# Walking through a nanobody design against ATP synthase subunit delta

The target is ATP synthase subunit delta from a Marinimicrobia bacterium.

Target sequence: MQSNYKYAKTLFDLSKQTNSVNKIKNELKAVAYLYNKVSAFRLVLITKRINAENKSNIICNALNKFEPLIVEFVLILIKNNQTNNLLDIIMRFNNMCSADSNMNKISVTTASKLNDSQLDNIANIIYSKIGFKPEIDQFTDSELIGGIKLRIGNKIFDNSVSYQINQLKKTLHNM

Starting binder, a nanobody, numbered sequentially from its first residue: DVQLQASGGGSVQAGGSLRLSCVASQNISTFLSLGWYRQVPGSQRERVALILGDLISYAGSVEGRFTISRDNAKNSIYLQMNNLKPEDSAVYYCRALRRQIYWGQGTQVTVSS

Every structure and every verdict on binding below was computed from predicted models; nothing was measured at the bench.

1. Here's what p.Leu32Asp, a mutation in the binder's first CDR loop, did to this binder: it was predicted to lower affinity. In the reference, which here was the starting design, Leu32 rested against Leu14 and Thr18 of the target. In the variant, Asp32 sat against the target's Leu69 instead. The likely reason is polarity: a negatively charged side chain gains little from a leucine, whereas the original leucine suited its partly greasy surroundings. The starting design remained the reference.

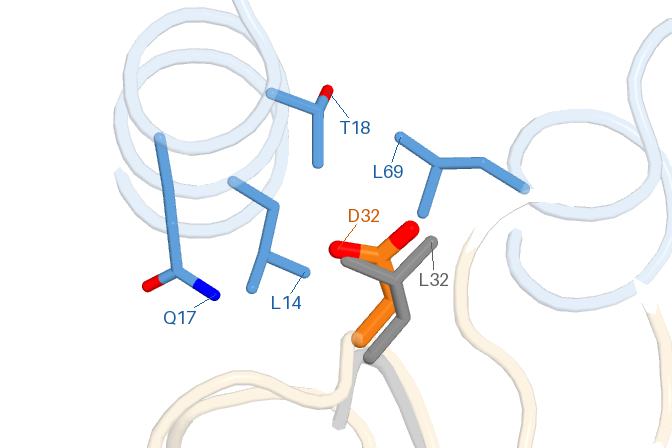
Close-up of p.Leu32Asp, with the old side chain in gray, the new one in orange, and target residues Leu14, Gln17, Thr18 and Leu69 in blue. Each close-up shows one of several predicted models, with close polar atoms joined by dashes; the text goes by what most predictions agree on, which may be fewer bonds.

2. p.Gly53Asn, in the second CDR loop, weakened predicted binding to the target. Gly53 had only grazed Thr10 and Leu14 of the target, so there was little contact to lose. For Asn53, the model could not settle on a reliable placement, which means its new contacts cannot be described. One plausible inference is that glycine, having no side chain, fits close to the target at a spot where a bulkier residue is harder to accommodate. The reference did not change.

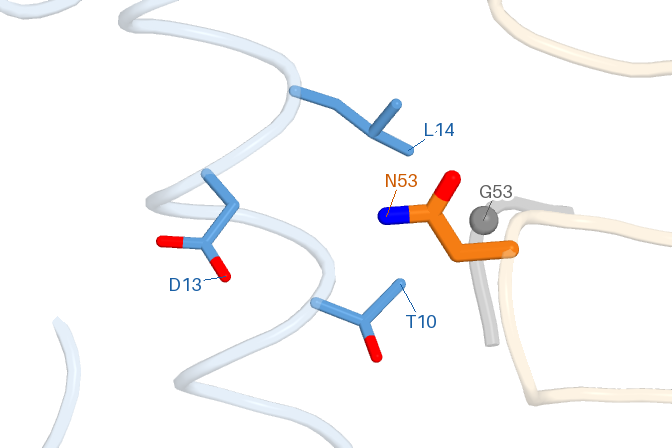
Close-up of p.Gly53Asn, with target residues Thr10, Asp13 and Leu14.

3. Applied to the reference, p.Ser29Tyr in the first CDR loop was predicted to be binding-neutral. The backbone of Ser29 made a hydrogen bond to the target's Gln17, and the backbone of Tyr29 made the same one. That probably explains the result: the contact belonged to the backbone, so exchanging a small side chain for a large aromatic one left it in place. With no clear gain, the mutation was not carried forward.

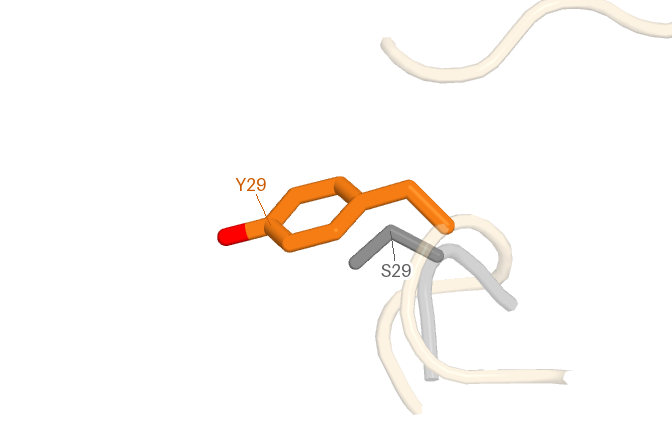
Close-up of p.Ser29Tyr, where no target residue is close enough to be drawn.

4. For p.Leu97Arg, in the third CDR loop, the model expected binding to rise. Leu97 had lain against Pro68 and Glu72 of the target. Arg97 kept both neighbors and added a salt bridge to Glu72. This is a natural match of charges, since arginine is positive and glutamate negative, and it probably contributed to the gain. Two changes appeared elsewhere: the binder's Arg99 formed a salt bridge with the target's Glu67, while the binder's Arg47 lost its contact with the target's Leu75. The variant became the new reference, so Arg97 was carried forward.

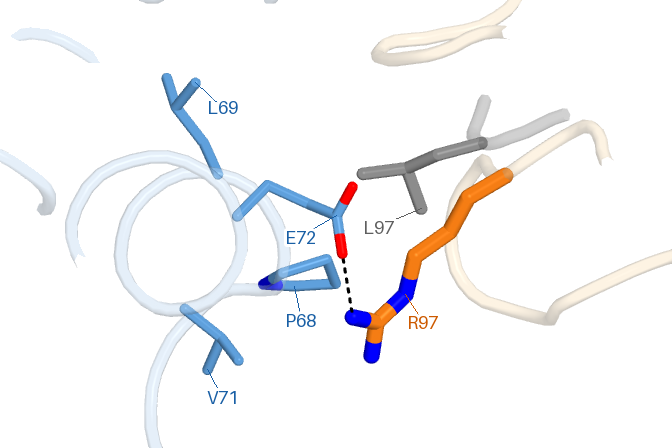
Close-up of p.Leu97Arg, with target residues Pro68, Leu69, Val71 and Glu72.

5. Introducing p.Gly53Val into the binder lowered its predicted affinity for the target by a large margin. This was again the glycine of the second CDR loop that lightly met the target's Thr10 and Leu14. No trustworthy position emerged for Val53, so there are no new contacts to compare. Valine is hydrophobic where asparagine is polar, yet both were predicted to do harm here. What they share is a side chain that glycine lacks, which makes size a more likely explanation than polarity. The reference kept Gly53.

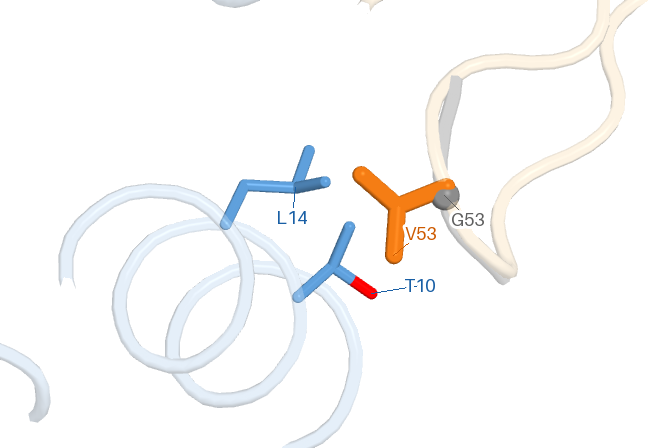
Close-up of p.Gly53Val, laid onto the earlier design's pose, with target residues Thr10 and Leu14.

6. In comparison to the reference, the variant carrying p.Leu52Lys and p.Leu55Ile, both in the second CDR loop, showed a large predicted loss of affinity for the target. Leu52 had nestled among Leu14, Glu72, Phe73 and Ile76 of the target, and Leu55 among Lys6, Tyr7, Thr10 and Ile76. The model placed neither replacement reliably. Putting a charged lysine among mostly hydrophobic neighbors is a likely problem, but the two mutations came together, so the loss cannot be assigned to either one. Both leucines stayed in the reference.

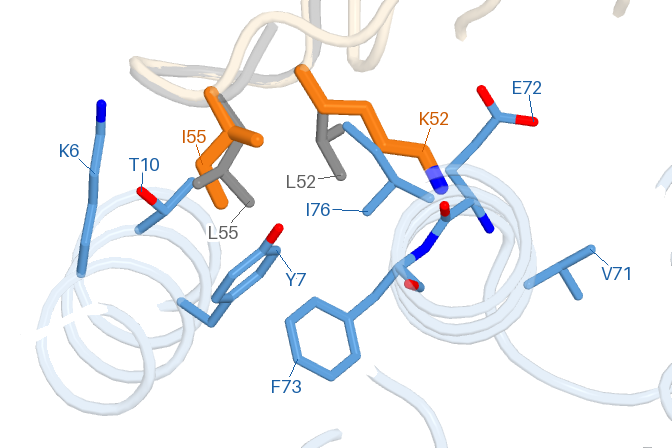
Close-up of p.Leu52Lys and p.Leu55Ile, laid onto the earlier design's pose, with target residues Lys6, Tyr7, Thr10, Val71, Glu72, Phe73 and Ile76.

7. Here's what p.Leu52Asp did to this binder: it was predicted to lower affinity greatly. This variant changed position 52 alone, so the loss can be tied to that position. Leu52 had touched Leu14, Glu72, Phe73 and Ile76 of the target, and Asp52 could not be placed with any confidence. Aspartate is charged and smaller than leucine, so it would be expected to suit the hydrophobic residues poorly, and its negative charge would also be unwelcome near Glu72. Leu52 was retained.

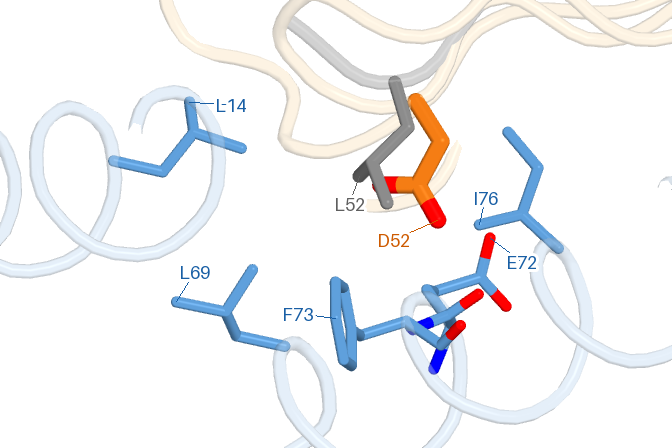
Close-up of p.Leu52Asp, laid onto the earlier design's pose, with target residues Leu14, Leu69, Glu72, Phe73 and Ile76.

8. p.Asp54Met, in the second CDR loop, strengthened predicted binding to the target. Asp54 had made only slight contact with Lys6 and Thr10 of the target. One might have guessed that an aspartate beside a lysine was worth keeping, but no salt bridge was seen between them. Met54 settled against Lys6, Lys9 and Thr10. The probable benefit is reach: methionine is longer, and its hydrophobic side chain can lie along the carbon-rich stretch of a lysine. This variant became the reference.

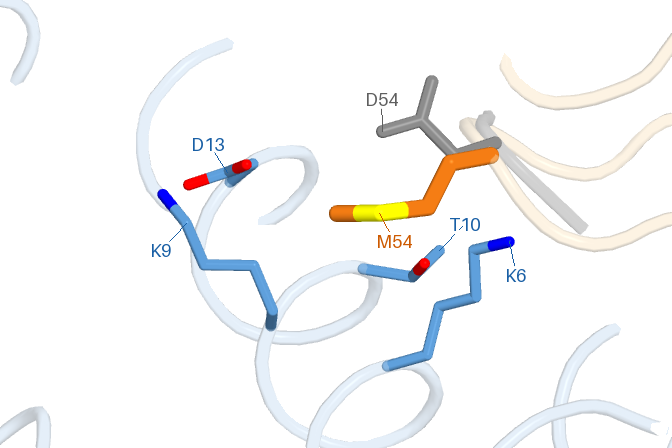
Close-up of p.Asp54Met, with target residues Lys6, Lys9, Thr10 and Asp13.

9. Applied to the reference, p.Ile56Val and p.Ser57Gly, neighbors in the second CDR loop, were together predicted to favor binding. The backbone hydrogen bond from position 56 moved from the target's Gln2 to its Asn80. Ser57 had rested on Ile76 and hydrogen-bonded to Asn80, whereas Gly57 only skimmed Ile76, Lys79 and Asn80. Elsewhere, the binder's Ser33 came to lie against the target's Glu72, and Arg47 gained a backbone hydrogen bond and side-chain contact with Glu53, while Met54 let go of Lys9. The local contacts at position 57 grew weaker, so they do not explain the gain. A small shift of the whole binder may be involved, but the two mutations were not separated. Both were carried forward.

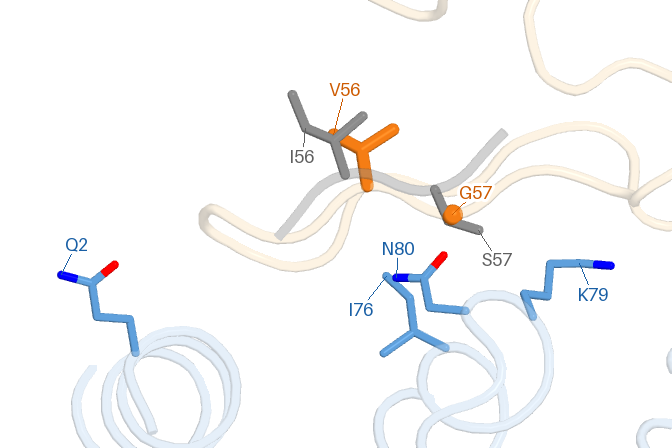
Close-up of p.Ile56Val and p.Ser57Gly, with target residues Gln2, Ile76, Lys79 and Asn80.

10. For p.Ser29Thr in the first CDR loop and p.Arg95Asn in the third, the model expected binding to rise. Ser29 had been only loosely near the target's Gln17 in this reference, and Thr29 made a backbone hydrogen bond to it. Arg95 gave up a salt bridge with the target's Glu72, and Asn95 found no lasting partner. That loss may have been affordable because Glu72 still had Arg97 and also gained a salt bridge from the binder's Arg47, which had moved away from Glu53. Met54 regained Lys9 as well. Which of the two mutations mattered more is unknown. Together they defined the new reference.

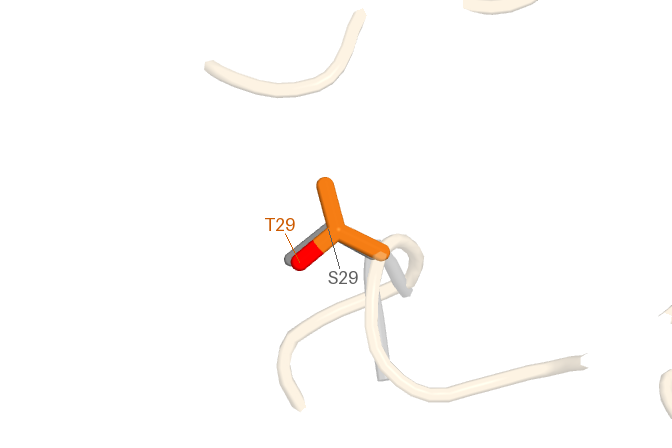
Close-up of p.Ser29Thr, where no target residue is close enough to be drawn.

11. Introducing p.Leu32Val and p.Ser33Ala, adjacent in the first CDR loop, lowered the binder's predicted affinity for the target by a large margin. In this reference Leu32 lay against Pro68 and Leu69 of the target, but Val32 made only faint contact with Leu14, Thr18 and Leu69. Ser33 had both touched Glu72 and hydrogen-bonded to it, and Ala33 kept only the touch. Valine is shorter than leucine and alanine has no hydroxyl group, so either change could plausibly hurt. The pair does not reveal how the loss was shared. The reference stood.

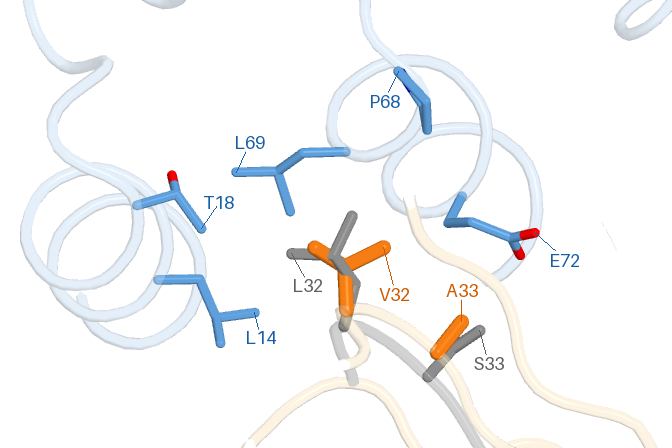
Close-up of p.Leu32Val and p.Ser33Ala, with target residues Leu14, Thr18, Pro68, Leu69 and Glu72.

12. In comparison to the reference, the variant carrying p.Leu52Arg and p.Gly57Ser, both in the second CDR loop, showed a large predicted loss of affinity for the target. Leu52 had been in contact with Leu14, Glu72 and Ile76 of the target, and Gly57 had brushed Ile76, Lys79 and Asn80. Neither new residue received a dependable position. Arginine could in principle attract Glu72, but a charge beside Leu14 and Ile76 probably costs more than that attraction returns. The second mutation restored the starting design's serine, and its share of the loss is unclear. Neither was kept.

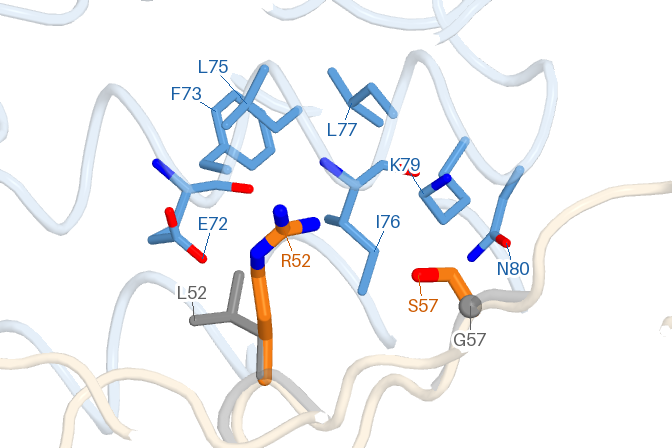
Close-up of p.Leu52Arg and p.Gly57Ser, laid onto the earlier design's pose, with target residues Glu72, Phe73, Leu75, Ile76, Leu77, Lys79 and Asn80.

13. Here's what p.Ser33Val and p.Leu55Tyr, in the first and second CDR loops, did to this binder: they were predicted to lower affinity greatly. Ser33 had hydrogen-bonded to the target's Glu72, and Leu55 had sat among Lys6, Tyr7, Thr10 and Ile76. The model was unsure where either replacement belonged. Valine cannot offer serine's hydrogen bond, and tyrosine is much larger than leucine, so both are reasonable suspects, though neither was tested alone here. The reference was unchanged.

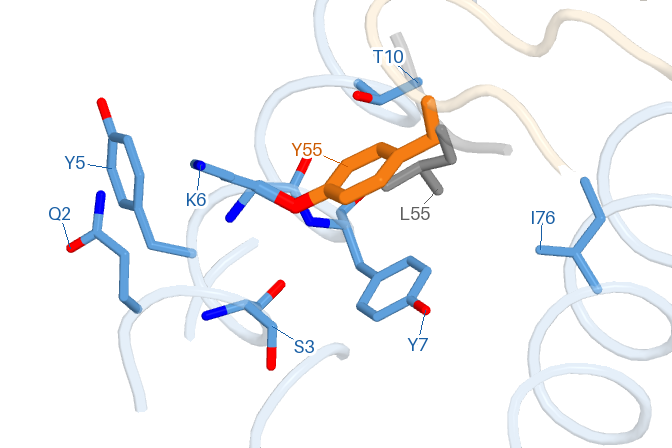
Close-up of p.Leu55Tyr, with target residues Gln2, Ser3, Tyr5, Lys6, Tyr7, Thr10 and Ile76.

14. p.Leu55Phe and p.Ala59Leu, both in the second CDR loop, greatly weakened predicted binding to the target. Leu55 had its usual neighbors, Lys6, Tyr7, Thr10 and Ile76, while Ala59 had merely approached the target's Lys79. Neither new side chain could be positioned with confidence. Both replacements are hydrophobic but bulkier than the originals, so crowding is a fair guess, and the blame cannot be divided between them. Leu55 and Ala59 were retained.

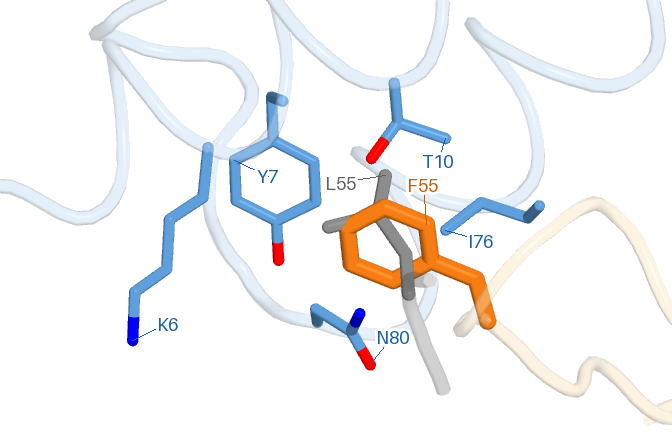
Close-up of p.Leu55Phe, with target residues Lys6, Tyr7, Thr10, Ile76 and Asn80.

15. Applied to the reference, p.Gln100Thr in the third CDR loop was predicted to be binding-neutral. Gln100 had no lasting contact with the target, and neither did Thr100. A side chain that meets nothing has little to lose when it is replaced by another that also meets nothing. The reference stayed as it was.

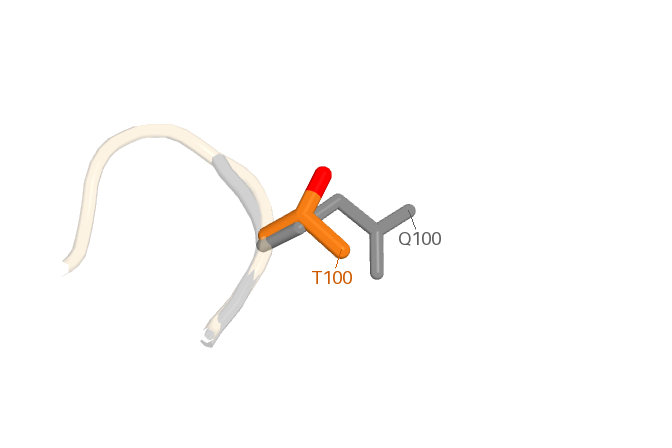
Close-up of p.Gln100Thr, where no target residue is close enough to be drawn.

16. For p.Leu55Ala, in the second CDR loop, the model expected binding to fall sharply. Leu55 had contacted Lys6, Tyr7, Thr10 and Ile76 of the target, and Ala55 had no reliable placement. Because this mutation was made alone, the loss can be tied to position 55. Alanine is hydrophobic too, so the likely fault is its small size, which leaves less surface to meet those four residues. Leu55 was kept.

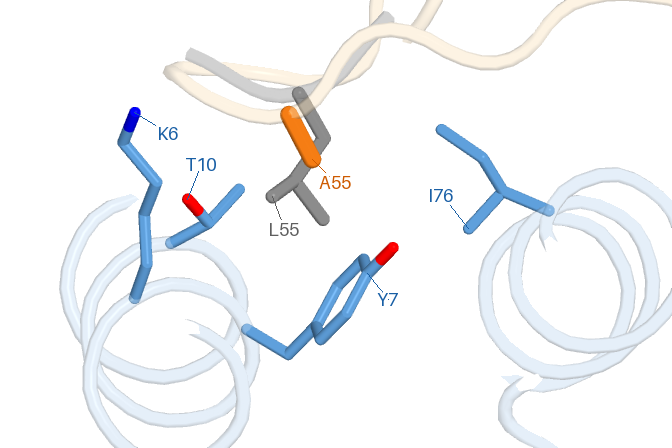
Close-up of p.Leu55Ala, with target residues Lys6, Tyr7, Thr10 and Ile76.

The best design overall was the variant from the tenth paragraph, carrying p.Ser29Thr, p.Asp54Met, p.Ile56Val, p.Ser57Gly, p.Arg95Asn and p.Leu97Arg. It was predicted to bind far better than the starting design.

Final binder sequence: DVQLQASGGGSVQAGGSLRLSCVASQNITTFLSLGWYRQVPGSQRERVALILGMLVGYAGSVEGRFTISRDNAKNSIYLQMNNLKPEDSAVYYCNARRRQIYWGQGTQVTVSS

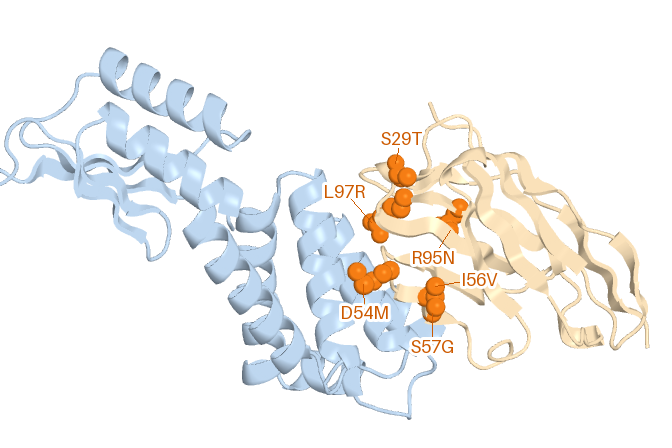
The whole final complex, with the target in pale blue, the binder in pale orange, and the side chains that differ from the starting design as orange spheres.

What this target wants from a binder, as far as the predictions go, is a hydrophobic center with well-placed positive charge beside it. The center is the second CDR loop. Position 52 favored leucine, facing the target's Leu14, Glu72 and Ile76; aspartate alone was predicted to be very harmful, and lysine and arginine fared no better in paired variants. Position 55 also favored leucine, against Lys6, Tyr7, Thr10 and Ile76. Alanine alone was predicted to cost a great deal, and isoleucine, tyrosine and phenylalanine each appeared in losing pairs. Between them, methionine at 54 was favored over aspartate, and glycine at 53 over both asparagine and valine.

Around that center, the target's acidic residues favored basic partners: Arg97 and Arg47 with Glu72, and Arg99 with Glu67. Only position 97 was tested directly in this role. Arg95 proved dispensable, at least alongside p.Ser29Thr. In the first CDR loop, the predictions favored leucine at 32 over aspartate, and probably over valine, while serine at 33 appeared useful for its hydrogen bond to Glu72, though it was changed only in pairs. Positions 29 and 100 looked tolerant. The main things to avoid are charge at position 52, any added side chain at 53, and resizing the leucine at 55.